Designing a minibinder against an Asp23/Gls24 family protein

The target is an Asp23/Gls24 family envelope stress response protein from Amycolatopsis, or possibly one domain of it: MTSTEAAERLLRALAEVPGLRPAVPLLGGETAAVEIDPDRVRVRLVAMALPLPPLLDQATGLLRGALAGTAWEHLPLTLLVTDIDGTAFE

The starting binder has 90 residues: MKKIIKAKSFIFGDDENDEDAKLEAFFIRDGEEFILFAKMIFDNNVFEINAKKKDEEIENLEEIAVKLIRKIFGISEDAPIKFEEEEIEQ

Computed backbone of the complex, before any changes:
């Protein structure tokens, strides 16, 4: 499995958490929100709902499941919430 | 004048030794604008939040920060939040 295929797998798992979305840069695709390195996996997020801890816990479980059986299964997984959409505060 | 007010970590739940959800948050007041930086460590994952809120009530920055933290992290109104104020020497 390539790192690109793994990133796409993570994005599909993340889509099951409606209160979170990938933090996509203006000039990048959705996979730019996922960074897969030899020593860690990082996923950049925008929060669309609050509170964060249950959403992040759900996302962590789903992303761990997507990494199961892959070369990255045991790496540290970091979720970075880089922004909170204004609608999350309503 | 810039002033950093730093929220020390606090414990979720009823276990004082539970370090699964630690919050270190601070905000910067700059005129009518303040910026909340928050870092939360949750079960071998690090969640970093950089949130900016404009034109909010500035007379009670600590009260505003507490409301935001409670909303963002789902902290009960009954749970205490303790702030320790530090001044920057720059």
């Amino acid at each position: 499995m390539t790192s690109t295929e793994a990133a796409e797998r993570l994005l599909r798992a993340l889509a099951e958490v409606p209160g979170l979305r990938p933090a996509v840069p203006l000039l990048g695709g959705e996979t730019a929100a996922v960074e897969i390195d030899p020593d860690r996996v990082r996923v950049r997020l925008v929060a669309m709902a609050l509170p964060l801890p249950p959403l992040l816990d759900q996302a962590t479980g789903l992303l761990r499941g997507a990494l199961a059986g892959t070369a990255w299964e045991h790496l540290p997984l970091t979720l970075l919430v880089t922004d909170i959409d204004g609608t999350a505060f309503e | 004048m810039k002033k950093i007010i730093k929220a020390k970590s606090f414990i979720f739940g009823d276990d004082e030794n539970d370090e699964d959800a630690k919050l270190e948050a601070f905000f910067i007041r700059d005129g009518e604008e303040f910026i909340l930086f928050a870092k939360m460590i949750f079960d071998n994952n690090v969640f970093e939040i950089n949130a900016k809120k404009k034109d909010e009530e500035i007379e009670n920055l600590e009260e505003i920060a507490v409301k935001l933290i409670r909303k963002i992290f789902g902290i009960s109104e009954d749970a205490p939040i303790k702030f320790e104020e530090e001044e920057i020497e720059q």

The target site includes a strand running from L77 to V81, helical residues such as L52, P53, L56, T60, R64 and F89, and neighboring loops. All structures here, and all verdicts on whether binding rises, falls or holds, come from computation rather than measurement.

Each variant makes replacements in the working design, the best binder so far, and is compared with it. Initially that is the starting binder, which cannot be placed reliably on the target, so its contacts are unknown.

Q: F42Q+I72L changes the binder's third strand and its helix. This variant and the working design bind about equally: true or false?

A: True, as predicted. Neither a polar glutamine nor a reshaped aliphatic side chain yields a dependable pose, and the working design stays.

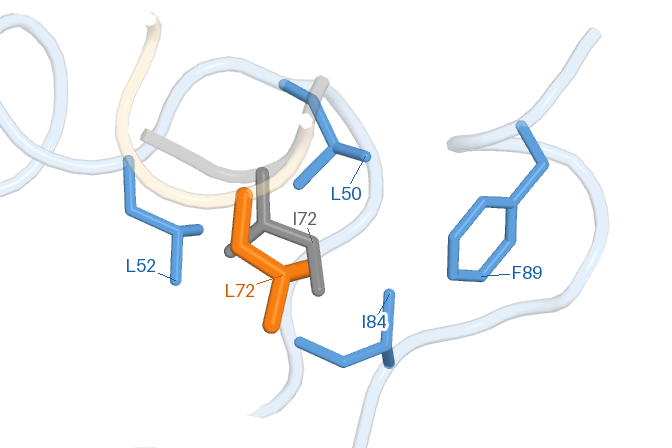
Close-up of I72L near target L50, L52, I84 and F89, with the old side chain gray, the new one orange and target residues blue. In every panel, a dashed line is a polar contact in that particular model; a bond that most other predictions lack is treated as absent in the text.

Q: V46I adds a carbon to a side chain in the binder's fourth strand. If built, would it beat the working design?

A: Probably not; they are expected to be even. Valine and isoleucine both suit strands, and the placement remains uncertain.

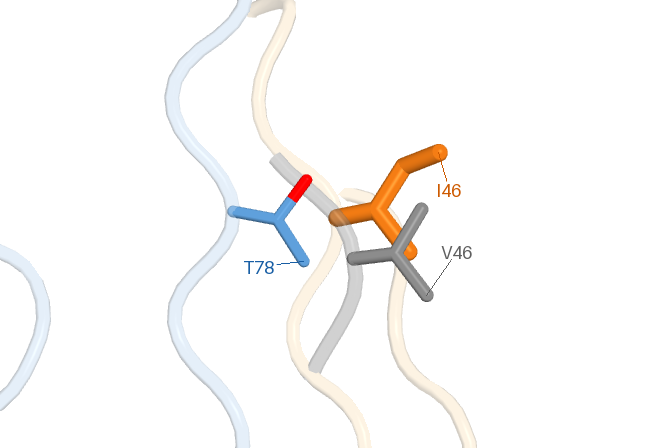
Close-up of V46I with target T78.

Q: K71Y+F73Y puts tyrosines in the binder's helix. Should it bind worse than the working design?

A: Yes, it is predicted to be worse. It removes a charge and adds aromatic bulk, but without a trustworthy pose, contacts cannot explain the drop.

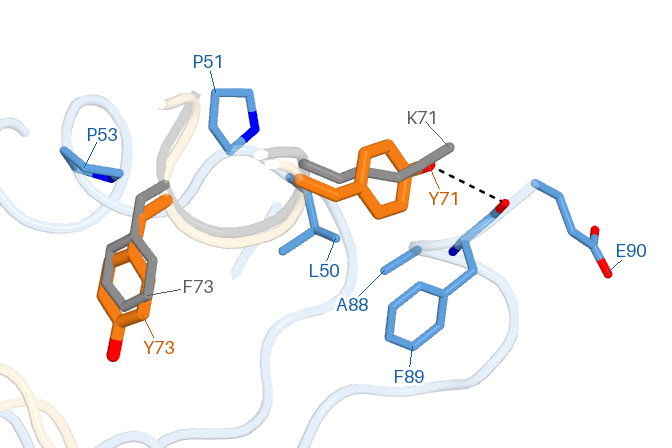
Close-up of K71Y+F73Y with target L50, P51, P53, A88, F89 and E90.

Q: F47M trades a ring in the fourth strand for a flexible, oily chain. Would that impair recognition of the target?

A: No, predicted recognition holds steady. The binder still has no clear place to sit.

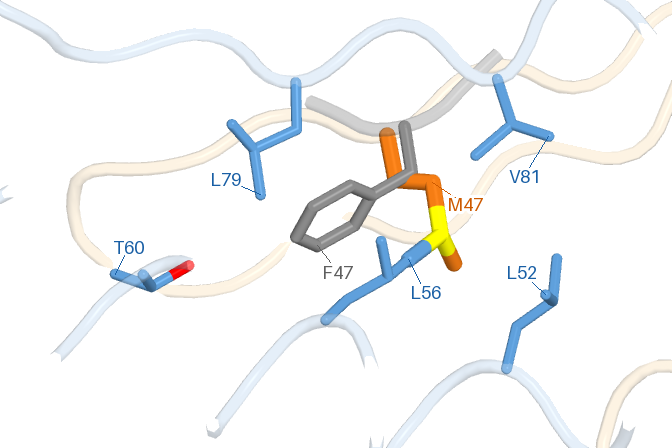
Close-up of F47M with target L52, L56, T60, L79 and V81.

Q: I49F+K71R enlarges a fourth-strand side chain and swaps one positive residue for another in the helix. It binds about as well as the working design: true or false?

A: True, by the prediction. The pose is still unresolved, so this says little about either position.

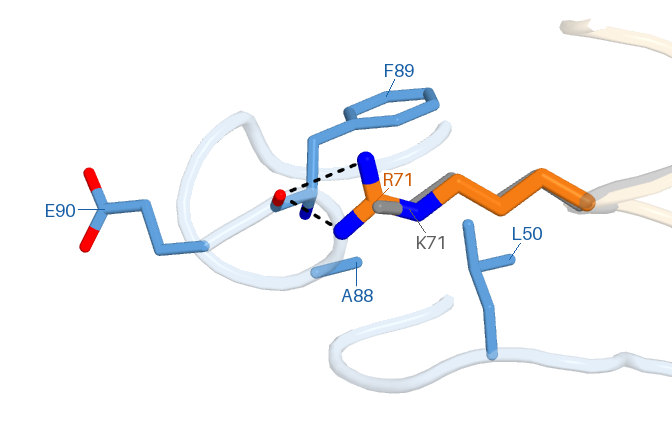
Close-up of K71R with target L50, A88, F89 and E90.

Q: F47M+E48Y pairs the methionine with a tyrosine in place of the neighboring glutamate. Would it outdo the working design?

A: Probably not; the two are computed to be level. Again no reliable pose emerges, and the starting binder remains the reference.

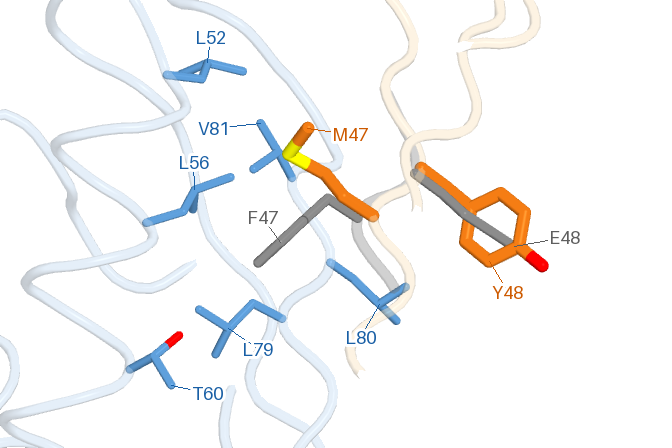
Close-up of F47M+E48Y with target L52, L56, T60, L79, L80 and V81.

Q: F47Y+A51V adds a hydroxyl and a branched side chain to the fourth strand. Should we expect weaker binding?

A: No, predicted binding improves, and a credible pose appears. Binder Y47 rests against target L56 and L79 and hydrogen bonds to T60, while binder V51 meets target T82, D83 and I84. The fourth strand pairs with the target's strand through backbone hydrogen bonds.

Tyrosine plausibly suits an oily patch with a polar rim, since phenylalanine and methionine cannot offer its hydroxyl. Valine also favors strands more than alanine does. Neither replacement is tested alone, and both enter the working design.

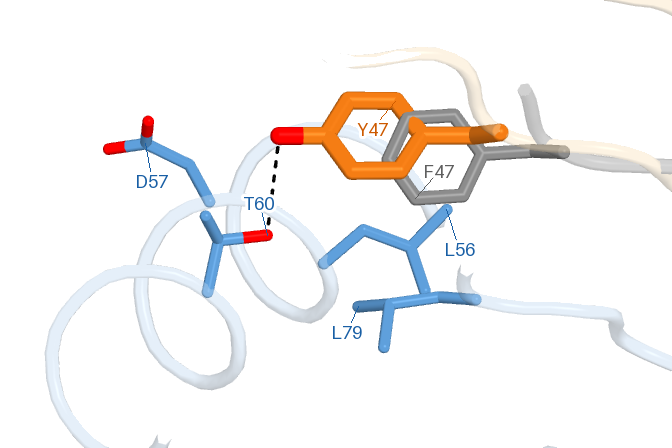
Close-up of F47Y with target L56, D57, T60 and L79.

Q: Binder E48 touches target T78 and pairs its backbone with L79 and V81, and binder N50 also pairs with V81. Binder I72 nestles among target L50, L52, I84 and F89, with a backbone bond to L52. Would E48M+N50P+I72V impair recognition?

A: Yes, predicted recognition suffers, and the pose becomes uncertain again. Proline is the natural suspect, because it lacks a backbone NH and disrupts strand pairing, though the other replacements may contribute.

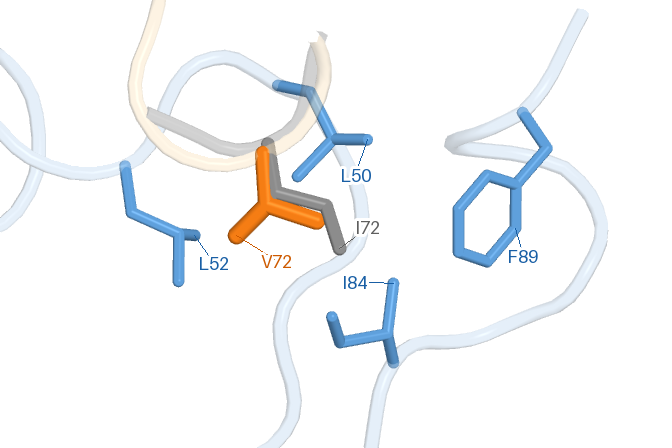
Close-up of I72V with target L50, L52, I84 and F89.

Q: Binder V46 only grazes target L77 to L79, binder N50 pairs with target V81, and helix residue K67 makes no lasting contact. V46I+N50A+K67R binds about as well as the working design: true or false?

A: False; it is modelled as worse. Binder A50 keeps the backbone bond, I46 gains one to target L79, and R67 stays out of contact. Binder I49 and F73 reach target L52 and P53 respectively, while binder I72 loses target F89. These mixed changes do not clearly explain the decline.

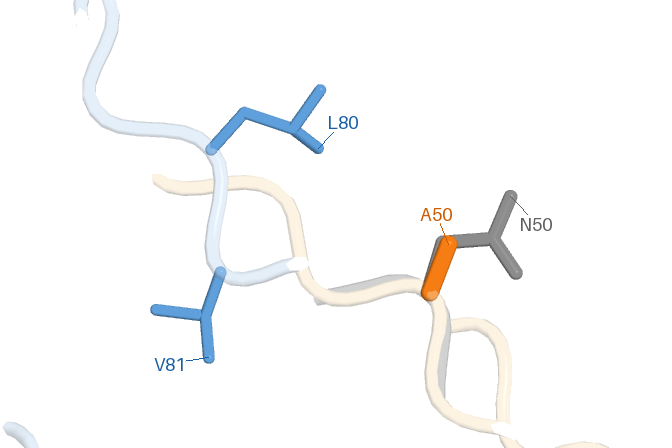
Close-up of N50A with target L80 and V81.

Q: Binder M40, in the third strand, lies against target P53. Would M40W beat the working design?

A: Most likely, yes, according to the prediction. The tryptophan contacts target L56, and binder loop residue N44 now engages target R64, H74 and P76. The larger ring may fill the space beside the target helix and settle the binder so that its loop can reach. M40W joins the working design.

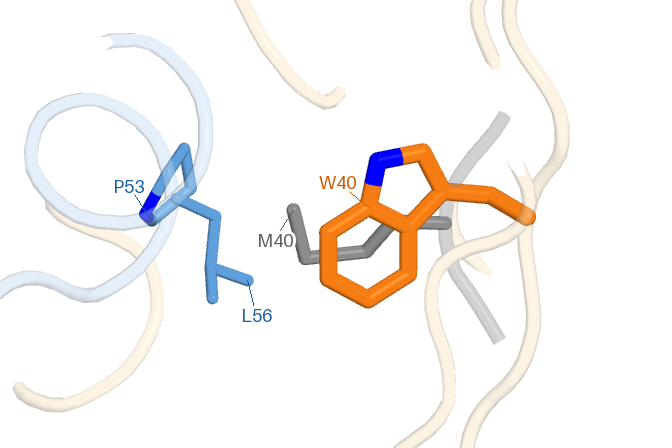
Close-up of M40W with target P53 and L56.

Q: Binder N44 touches target P76 and hydrogen bonds to the backbone of H74, while its own backbone bonds to target R64 and L77. Should N44A bind worse?

A: Yes, far worse in the prediction. The alanine holds no stable contact, and the binder adopts a different pose. This lone replacement suggests that the asparagine's amide anchors the loop, and that the backbone bonds depend on it too.

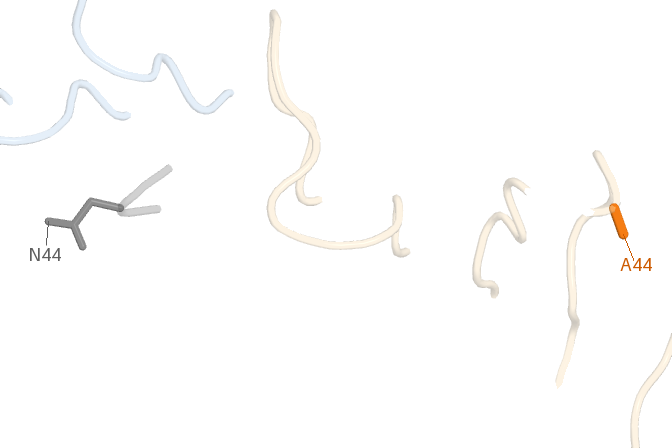
Close-up of N44A, with the earlier binder overlaid on the variant's pose and no target residues drawn.

Q: Binder loop residue F12 touches target P53. Binder E48 lies against target L80 and pairs with L79 and V81, while binder I72 contacts target L50, L52 and I84. Would F12W+E48D+I72V impair recognition?

A: No, computed recognition is about unchanged. Each new residue keeps its predecessor's contacts, and binder K53 reaches target I84. The replacements preserve aromatic, acidic and aliphatic character, which probably explains the tolerance. None is carried forward.

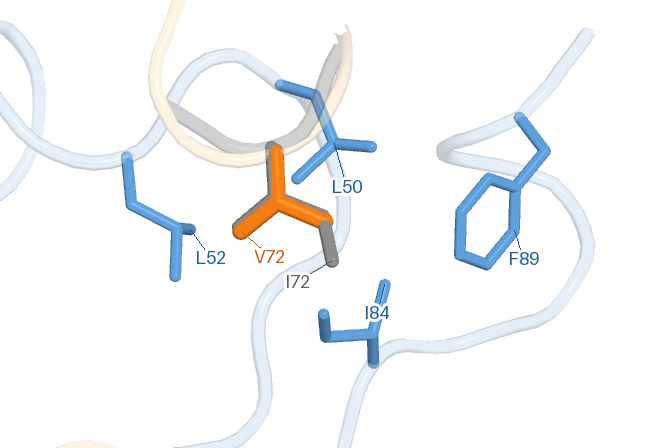
Close-up of I72V with target L50, L52, I84 and F89.

Q: Binder Y47 sits against target L56 and L79 and bonds to T60, next to the strand-pairing binder E48. Y47L+E48W and the working design bind about equally: true or false?

A: False; predicted binding is much worse. Binder L47 touches target L56, L79 and V81 but cannot bond to T60. Binder W48 keeps target L80 and V81 but loses the pairing with L79. Although binder W40 gains target P53, binder N44 lets go of target R64, H74 and P76. Either the missing hydroxyl or the added bulk could be loosening this end of the interface.

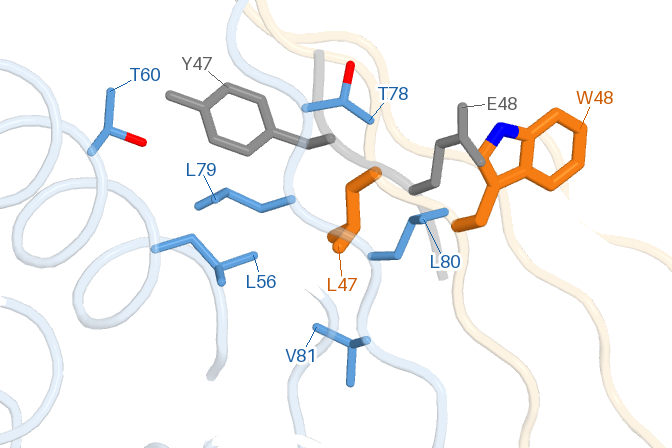
Close-up of Y47L+E48W with target L56, T60, T78, L79, L80 and V81.

Q: Binder E48 pairs with target L79 and V81 and touches L80, and binder I49 contacts target L52. Would E48T+I49F come out ahead?

A: Probably not; it is predicted to fall far short. Binder F49 spreads across target L52, V81 and I84, but binder T48 retains only its bond to target V81. Binder W40 again reaches target P53 as N44 loses target R64, H74 and P76. The extra oily contact seems a poor trade for frayed pairing and a loosened loop.

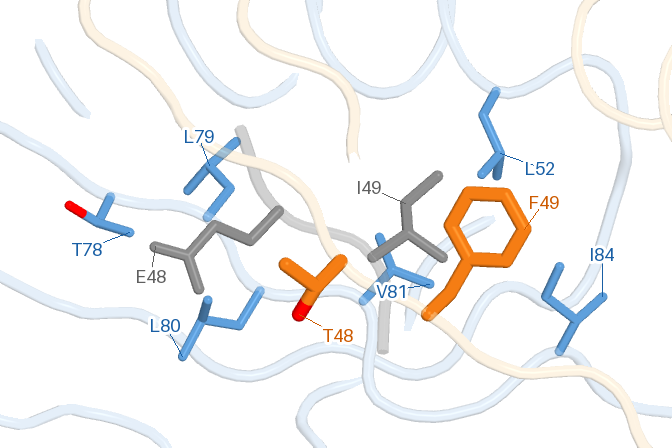
Close-up of E48T+I49F with target L52, T78, L79, L80, V81 and I84.

Q: Binder N44 holds target R64 and the H74 to L77 stretch. Binder V46 touches target T78 and pairs with L77 and L79, and binder N50 pairs with target V81. Should N44M+V46L+N50I bind worse?

A: Yes, the computed loss is large. The pose changes, and none of the new residues stays in contact. Given N44A, removing the amide could be sufficient, so the other replacements are hard to judge.

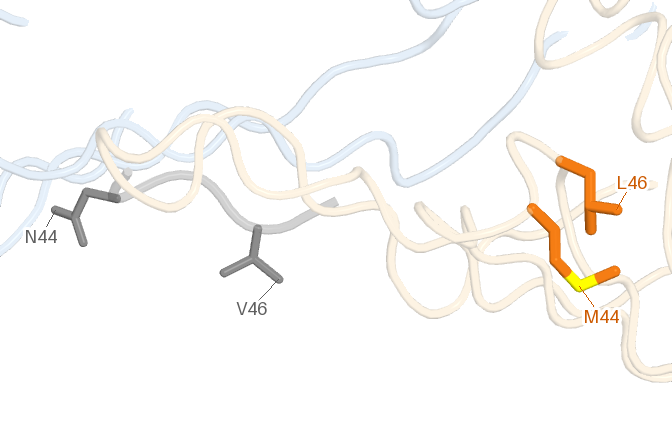
Close-up of N44M+V46L, with the earlier binder overlaid on the variant's pose and no target residues drawn.

Q: Binder I11, in the first strand, brushes target P53. Binder N45, at the start of the fourth strand, touches target T60 and hydrogen bonds to R64. Would I11M+N45K impair recognition?

A: Yes, severely, by the prediction. Binder M11 makes no regular contact, and K45 keeps target T60 but loses R64. Binder W40 gains target P53, while N44 loses target H74, P76 and L77. Lysine cannot accept a hydrogen bond from arginine and shares its charge, making it the likelier cause, though it is not tested alone.

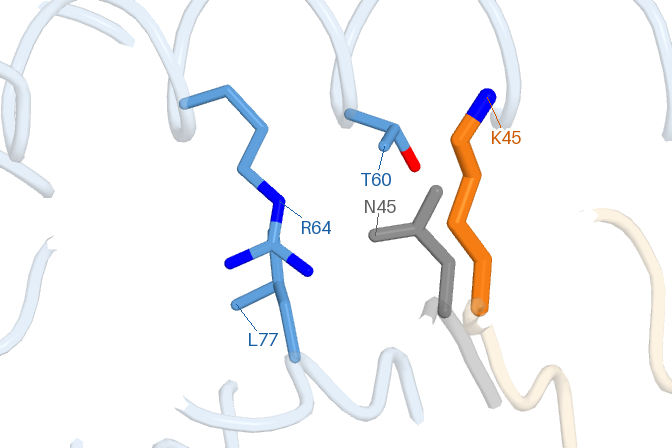
Close-up of N45K with target T60, R64 and L77.

Q: Binder F12 touches target P53, and F34, in the third strand, has no consistent contact. Binder V46 lies against target T78 and pairs with L77 and L79. F12K+F34L+V46I binds about as well as the working design: true or false?

A: False; it is predicted to bind far better. Binder I46 keeps valine's contacts, while K12 and L34 have no stable ones. Binder W40 gains target P53, as it does in several weaker variants, and binder D14 comes near the like-charged target D57. These contacts do not explain the gain, and no single replacement can take the credit. The variant becomes the working design.

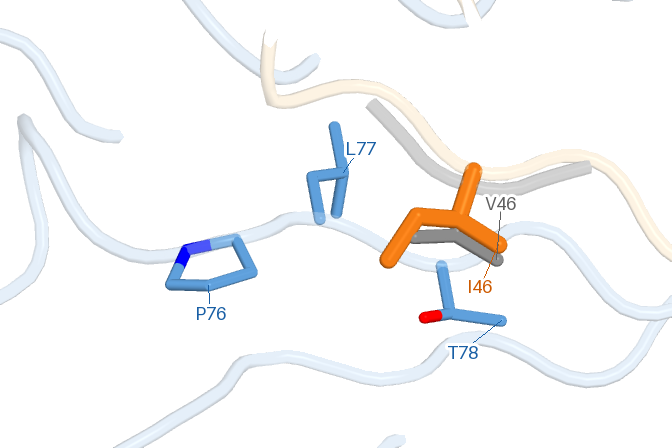
Close-up of V46I with target P76, L77 and T78.

The best design overall carries F12K+F34L+M40W+V46I+F47Y+A51V. It has a confidently modelled interface and far better predicted binding than the start: MKKIIKAKSFIKGDDENDEDAKLEAFFIRDGEELILFAKWIFDNNIYEINVKKKDEEIENLEEIAVKLIRKIFGISEDAPIKFEEEEIEQ

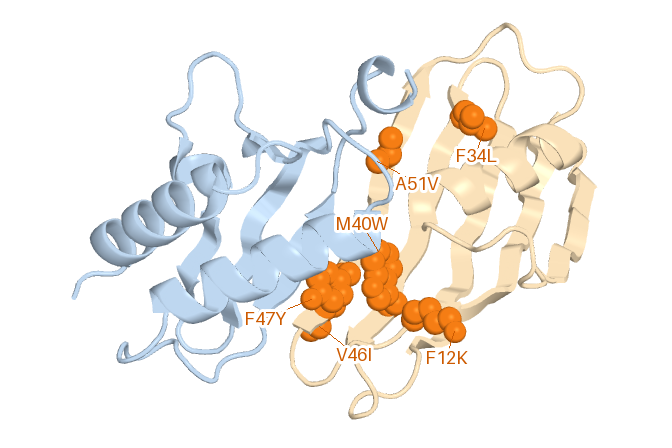
The whole final complex, with the target pale blue, the binder pale orange and side chains that differ from the start as orange spheres.

So what does this target want? The predictions favor a binder strand that pairs with target L77, L79 and V81 through binder positions 46, 48 and 50. Valine or isoleucine fits at 46, and glutamate or aspartate preserves the pairing at 48. At one end, they favor asparagine at binder 44, the best-supported side chain, and at 45, facing target R64. At the other, binder V51 meets target V81 to I84, and binder K53 forms a salt bridge with target D83.

Beside the strand, they favor tyrosine at binder 47 to cover target L56 and L79 while bonding to T60, and tryptophan at binder 40 over target P53 and L56. Aliphatic side chains at binder 49, 68 and 72 cover the oily patch around target L50, L52, V81, I84 and F89.

The predictions argue against removing N44 and, less firmly because those replacements come in groups, against proline in the pairing strand, a positive charge facing target R64, or tryptophan or threonine at binder 48. Added hydrophobic contact does not appear to make up for lost hydrogen bonds along the strand and its loop.